The starting design is a 63-residue minibinder against TsaE, a tRNA threonylcarbamoyladenosine biosynthesis protein from Cyanophyceae.

Target sequence: MPETITIEVYADNLHATQAIATQLAQLVQAGTIILLEGNLGSGKTTFMQAFGYALGINTTIASPTFTLIDEYIEGRLPLYHIDLYRLEPSQVPSLHLEEYWRGEDFPLGVVAIEWASKLPSIPAEHLKINLSAPMQSSCNKNEDLYLSQTDITLDEDFIDNLPSDRLIQLIAQGATYVELLKQFQLA

Starting design: VSEEERERRKLNRETLRALTALYHLAKAEGLDEIAEGFNEAKHDHVELVTKLEAELERRARAQ

Computed backbone of the complex, before any changes:
């Protein structure tokens, strides 16, 4: 059975989220698989922008929801940023995404996958990163009523105004990723 | 994986990369609608490749 550990970190603002991403980027190695999770507005793009910048990527990193796969090769490691949201699970095998982490025809780098549940099989060893709002947001039930009652065409403006603090779960599966998180804790 | 399948996978990947490069070119020129057209072409390509691979697999099983 693969080793596993979970670390929860409270990031009290966007800068704290960016600092966590920067710290992880300094520790990752070629062949790293990240499964990135979080609801709309959870800060995934902010996280990936700081992560990529810390790898030495000067290109603006955008959400890959529409581009499907973005490849950034200019930094310390290639970054392969993938979002499977728009695909049906039956379409995903045709992408042969495992080639990104097997490295035979690709330079090995970091593969960051959003909506990884659509993969035909989840790689047994990986780092899962979950971004979510802290539980104190449960006291704002007017937000829930507003979202449920409206014809929302203002989601981007509404999301930009949400509190910026986040709960970040780092979940290692496999010995390499457990060691990475142990190093993350020592820093 | 046969050599023919390896070459097909490479071609499919290179096609997606080319569409991404055209997306970036259009974005750099400020042509946002054209750029998004290349993203839609990427999704159309994935749909067609999915159908192609399913048909090739069906024919291989029938032999």
């Amino acid at each position: 059975m693969p080793e596993t550990i979970t670390i929860e970190v409270y990031a009290d603002n966007l800068h704290a989220t960016q600092a966590i991403a920067t710290q992880l980027a300094q520790l990752v190695q070629a062949g790293t698989i990240i499964l990135l999770e979080g609801n709309l507005g959870s800060g995934k793009t902010t996280f990936m922008q700081a992560f990529g910048y810390a790898l030495g990527i000067n290109t603006t990193i955008a959400s890959p929801t529409f581009t499907l796969i973005d490849e950034y090769i200019e930094g310390r490691l290639p970054l392969y940023h993938i979002d499977l949201y728009r695909l049906e699970p039956s379409q995903v095998p045709s992408l042969h995404l495992e080639e990104y982490w097997r490295g035979e025809d690709f330079p090995l780098g970091v593969v960051a996958i959003e909506w990884a549940s659509k993969l035909p099989s989840i790689p047994a060893e990986h780092l899962k990163i979950n971004l979510s709002a802290p539980m104190q947001s449960s006291c704002n039930k007017n937000e829930d009523l507003y979202l449920s009652q409206t014809d929302i065409t203002l989601d981007e403006d509404f999301i930009d105004n949400l509190p910026s603090d986040r709960l970040i779960q780092l979940i290692a599966q496999g010995a390499t990723y457990v060691e990475l998180l142990k190093q993350f804790q020592l820093a | 994986v046969s050599e023919e399948e390896r070459e097909r996978r490479k071609l499919n990947r290179e096609t997606l990369r080319a569409l991404t490069a055209l997306y970036h070119l259009a974005k750099a020129e400020g042509l946002d609608e054209i750029a998004e057209g290349f993203n839609e072409a990427k999704h159309d390509h994935v749909e067609l490749v999915t159908k192609l691979e399913a048909e090739l697999e069906r024919r291989a099983r029938a032999q």

All structures and outcomes here are computed predictions, with no affinity measured. Two binder helices meet the target. On the first, R6 forms a salt bridge with target D105, R9 and R13 with target E99, and R17 with target E71. On the second, N39, K42 and H43 meet the target loop carrying F66 and T67, while V46, T50 and E53 lie along target S94, L95 and H96. Each variant is made from the parent sequence, meaning the best design so far.

Would R to N at position 13 be a gain or a loss for binding?

Result: A predicted loss. On the first helix, R13 pairs with target E99, hydrogen bonds to target Y100 and the H96 backbone, and rests against Y100 and F106. The shorter, neutral asparagine manages only a hydrogen bond to E99 and contact with F106, and binder R6 also loses its salt bridge. Reach and charge probably both matter, and R13 stays.

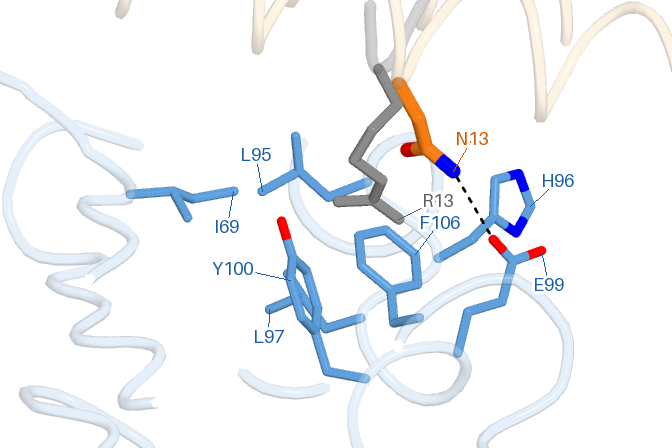
R to N at position 13, with the old side chain gray, the new one orange, and target residues including H96, E99, Y100 and F106 blue. Here and below, any dashes link polar atoms that lie close in one sampled model; the text counts only contacts that most of the models share.

Is the variant with R to L at position 9 a stronger binder than the parent sequence?

Result: No, it is predicted to be much weaker. Leucine still lies against target H96 and touches target E99, but cannot form arginine's salt bridge. Binder R13 loses its bridge to E99 too, so the cost may come from leaving that acid without either positive partner.

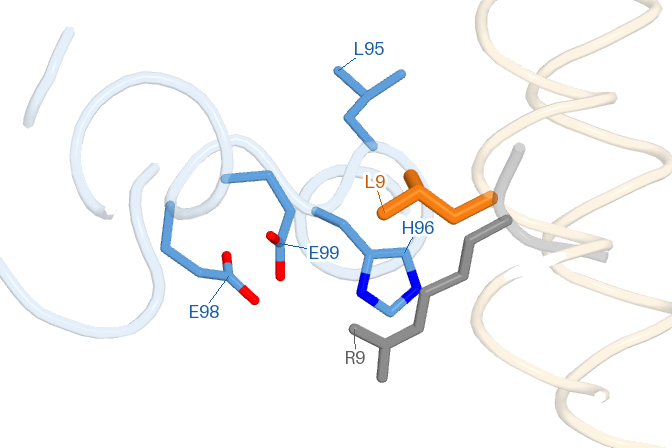
R to L at position 9, with target L95, H96, E98 and E99.

What is the binding consequence of E to T at position 53?

Result: Reduced binding is predicted. On the second helix, E53 rests on target S94 and hydrogen bonds to target H96. Threonine only grazes S94 and seems too short to reach the histidine. Binder R13 trades its contacts with target Y100 for a salt bridge to target D105, apparently without making up the difference.

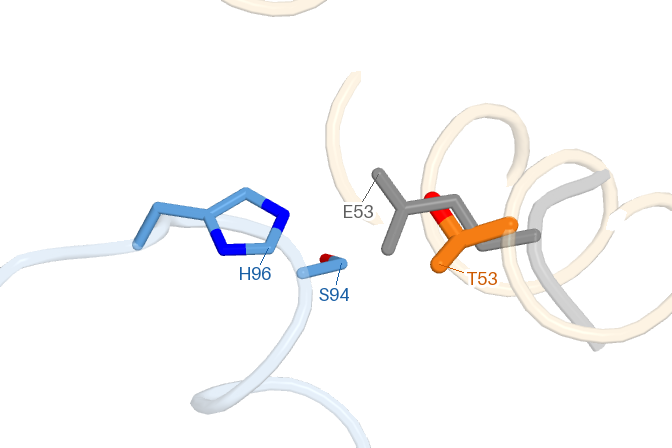
E to T at position 53, with target S94 and H96.

Is there any binding benefit from R to E at position 9?

Result: None, it is a predicted liability. Glutamate replaces the salt bridge to target E99 with a nearby like charge, and binder R13 loses hold of target Y100. It does keep contact with target H96 and adds a hydrogen bond there, which may be why it costs less than leucine.

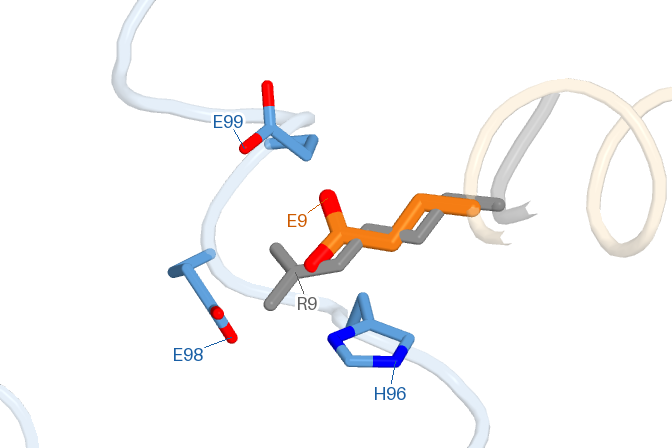
R to E at position 9, with target H96, E98 and E99.

Does R to Y at position 9 make this a better or a worse binder?

Result: A much worse binder, as modelled. Tyrosine sits against target H96 but offers no charge to target E99, and binder R13 again parts from target Y100. Leucine, glutamate and tyrosine all preserve the H96 contact, which suggests that the salt bridge is what sets arginine apart. R9 stays.

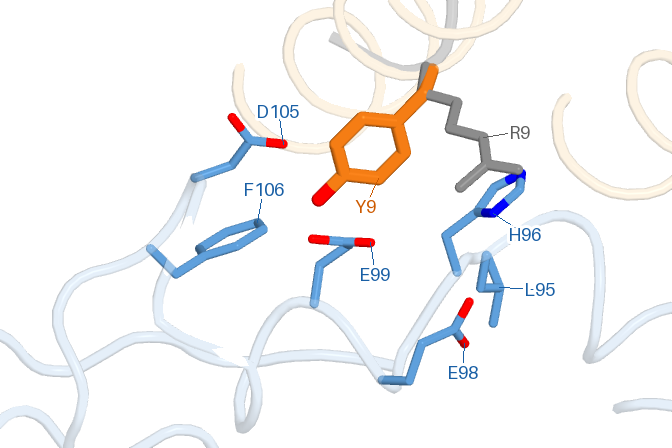
R to Y at position 9, with target residues including H96, E99 and F106.

Would N to S at position 39 leave the design binding better or worse than the parent sequence?

Result: Better, by prediction. On the second helix, N39 lies against target F66 and T67. Serine keeps the F66 contact and hydrogen bonds to both the F66 backbone and target R86. Binder H43 gives up its own bond to that backbone, but binder T20, Y23 and H24 gain contacts with target T67, F66 and D70, respectively. The smaller side chain may let both helices settle against the target. S39 joins the parent sequence.

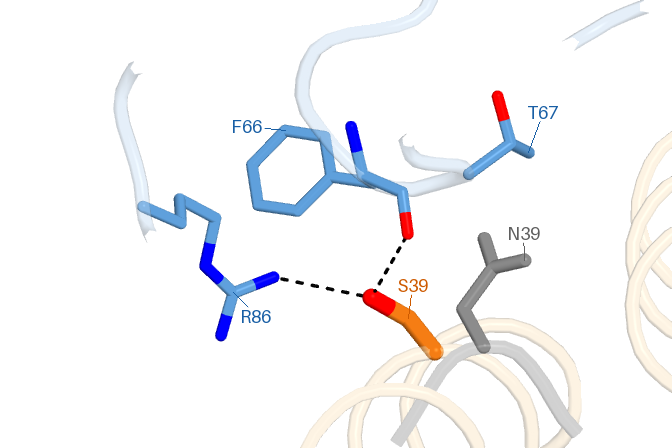
N to S at position 39, with target F66, T67 and R86.

Would L to I at position 16 be a gain or a loss for binding?

Result: A computed loss. L16, on the first helix, only brushes target L95. Isoleucine brushes target I69 as well, and binder K42 gains contact with target L68. These contacts do not explain the decline. L16 is retained.

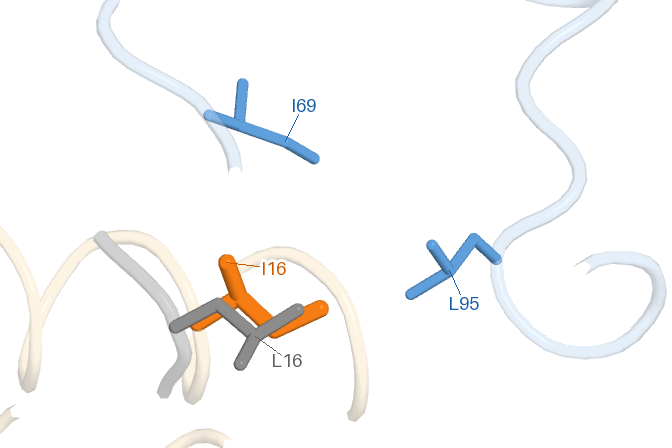
L to I at position 16, with target I69 and L95.

Is the variant with H to W at position 43 a stronger binder than the parent sequence?

Result: No, it is predicted to be weaker. H43, on the second helix, rests on target R86, whereas tryptophan spreads across target F66, L68, R86 and L87. However, binder S39, one helical turn away, loses its packing against F66 and its hydrogen bond to R86. The bulky double ring may gain its contacts at its neighbour's expense.

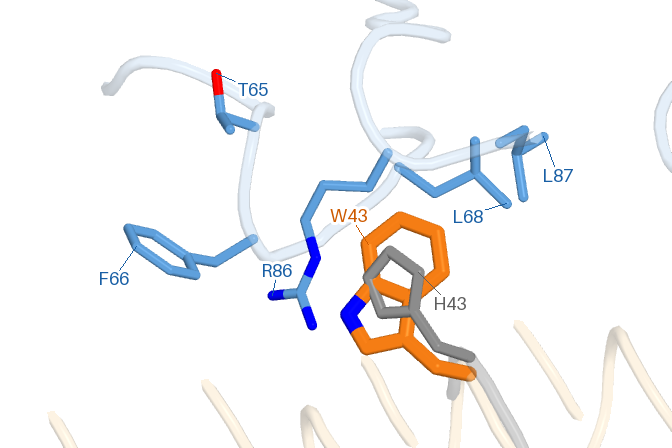
H to W at position 43, with target T65, F66, L68, R86 and L87.

What does E to R at position 40 mean for binding?

Result: Essentially unaltered binding is predicted. E40, on the second helix, forms a salt bridge with target R86, while arginine finds no lasting partner on the target. This particular bridge appears dispensable, though the parent sequence keeps E40.

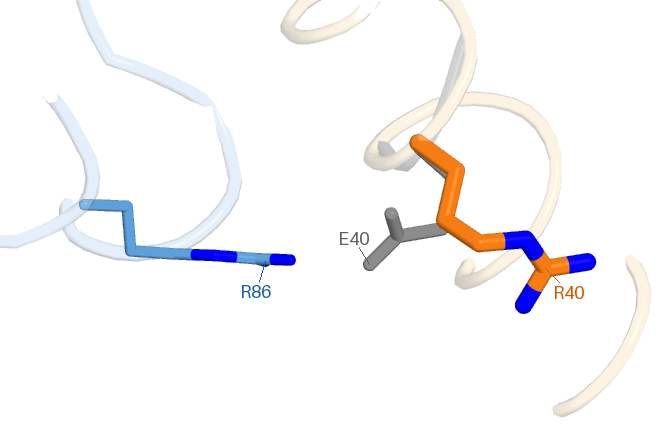
E to R at position 40, with target R86.

Does any binding benefit come from V to S at position 46?

Result: None, it is a large predicted liability. V46 sits on the second helix against target L87 and L95. Serine makes only glancing contact with these leucines and the residues around them. A small polar group probably leaves this hydrophobic patch poorly filled, and V46 stays.

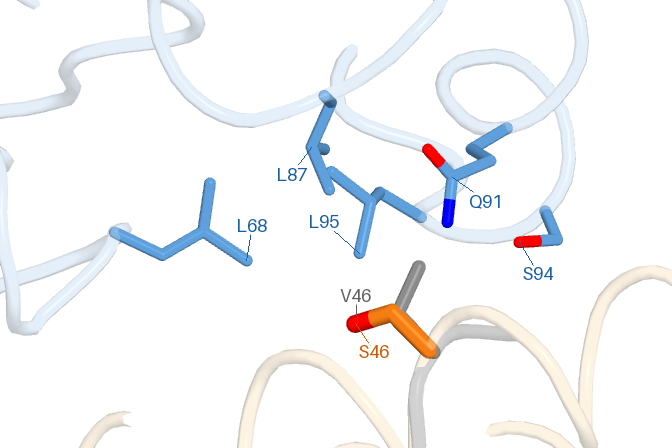
V to S at position 46, with target L68, L87, Q91, S94 and L95.

Does T to S at position 50 give a better or a worse binder?

Result: Neither, it stays comparable in the prediction. T50, a turn further along the helix, hydrogen bonds to target S94. Serine loses that bond and only skims target S90, Q91 and S94, suggesting that the bond contributes little. The substitution is not carried forward.

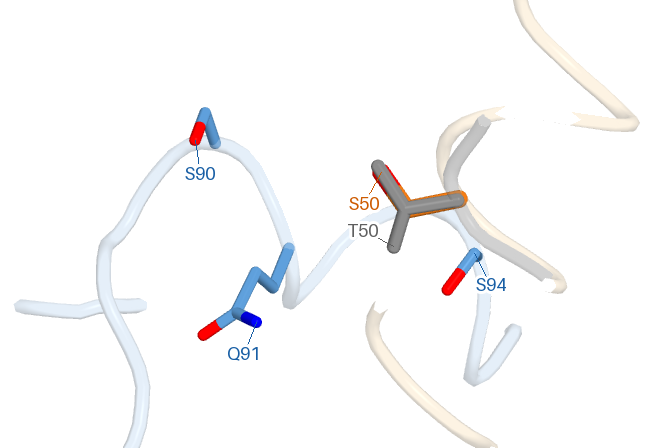
T to S at position 50, with target S90, Q91 and S94.

Would the variant with H to F at position 43 bind better or worse than the parent sequence?

Result: Better, as computed. Where histidine rests only on target R86, phenylalanine reaches target F66, L68, R86 and L87. Tryptophan reaches the same residues, but here binder S39 keeps its contacts, so a single nonpolar ring seems to fill the site without crowding it. Binder K42 also gains a hydrogen bond to the backbone of target I69, while binder E40 loses its salt bridge. F43 joins S39 in the parent sequence.

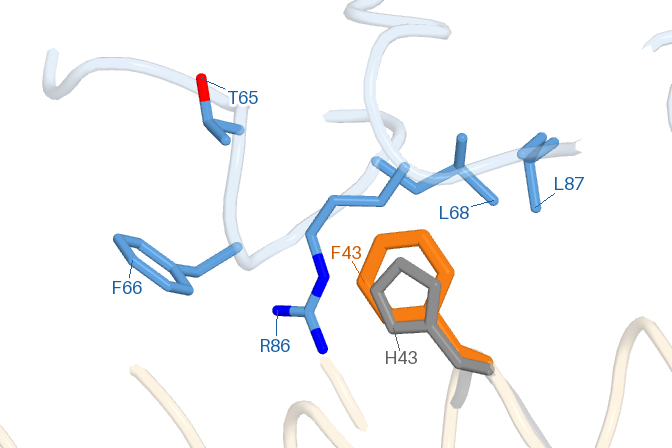
H to F at position 43, with target T65, F66, L68, R86 and L87.

Is E to Q at position 36 a gain or a loss for binding?

Result: Neither one, by prediction. Both side chains make only faint contact with target F66 and R86, so the charge here probably matters little. Binder R13 loses a hydrogen bond to the target L95 backbone and its packing against target Y100, with no evident net cost. E36 remains.

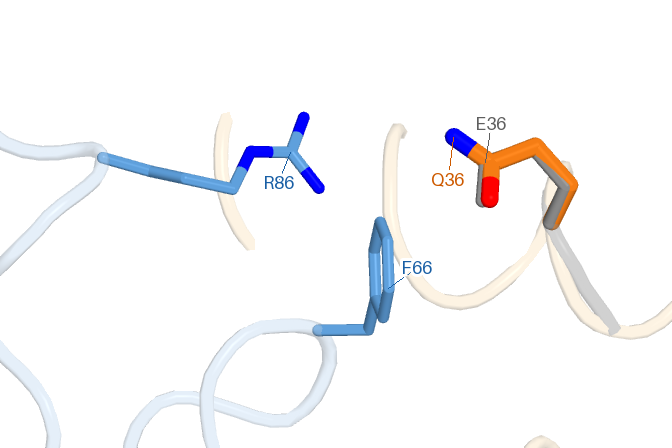
E to Q at position 36, with target F66 and R86.

Does K to I at position 42 give a stronger binder than the parent sequence?

Result: Yes, it is predicted to be stronger. K42, beside F43 on the second helix, lies against target T67 and hydrogen bonds to the backbone of target T67 and I69. Isoleucine gives up those bonds and nestles against target T67 and L68. Extending the nonpolar surface around binder F43 and V46 plausibly outweighs bonds made by a flexible, charged side chain. I42 is carried forward.

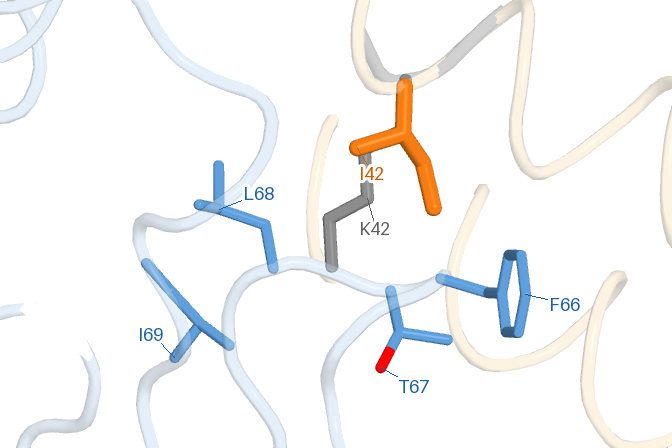
K to I at position 42, with target F66, T67, L68 and I69.

How does V to H at position 49 affect binding?

Result: Predicted binding is about the same. V49, on the second helix, hardly reaches target S94, whereas histidine rests against it and hydrogen bonds to its backbone. Meanwhile binder E53 loses its hydrogen bond and packing with target H96, so the changes may cancel. V49 stays.

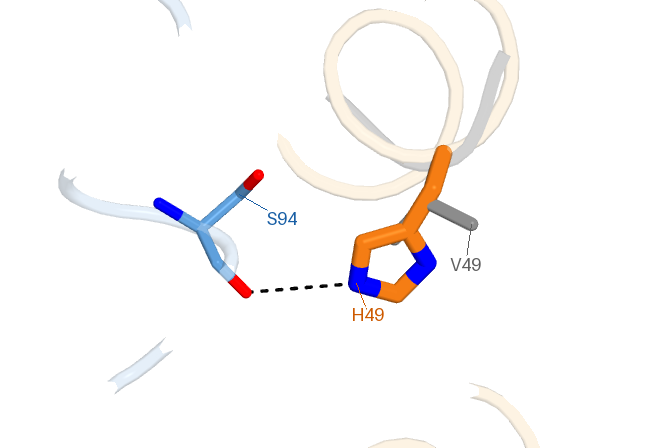
V to H at position 49, with target S94.

The best design overall combines N to S at position 39, K to I at position 42 and H to F at position 43. It is predicted to bind far better than the starting design, with a confidently modelled interface.

Final design: VSEEERERRKLNRETLRALTALYHLAKAEGLDEIAEGFSEAIFDHVELVTKLEAELERRARAQ

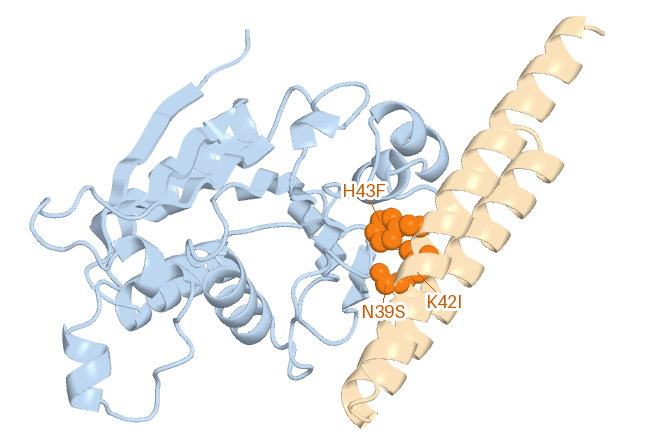
The whole final complex, with the target pale blue, the binder pale orange and the side chains that differ from the start as orange spheres.

The predictions favor a binder that covers target F66, T67, L68, L87 and L95 with well-fitted nonpolar side chains: isoleucine at position 42, phenylalanine at 43 and valine at 46. Beside them, a small serine at 39 supplies hydrogen bonds to the target's F66 backbone and R86. They also favor long, positive arginines at binder positions 9 and 13, facing target E99, and glutamate at 53, reaching target H96.

Binder positions 36, 40, 49 and 50 tolerate the substitutions tried, with no predicted benefit. The changes to avoid are removing either arginine at 9 or 13, shortening E53 to threonine, putting serine at 46, enlarging 43 to tryptophan and swapping L16 for isoleucine. Added contacts appear most useful when they leave those of neighbouring residues intact.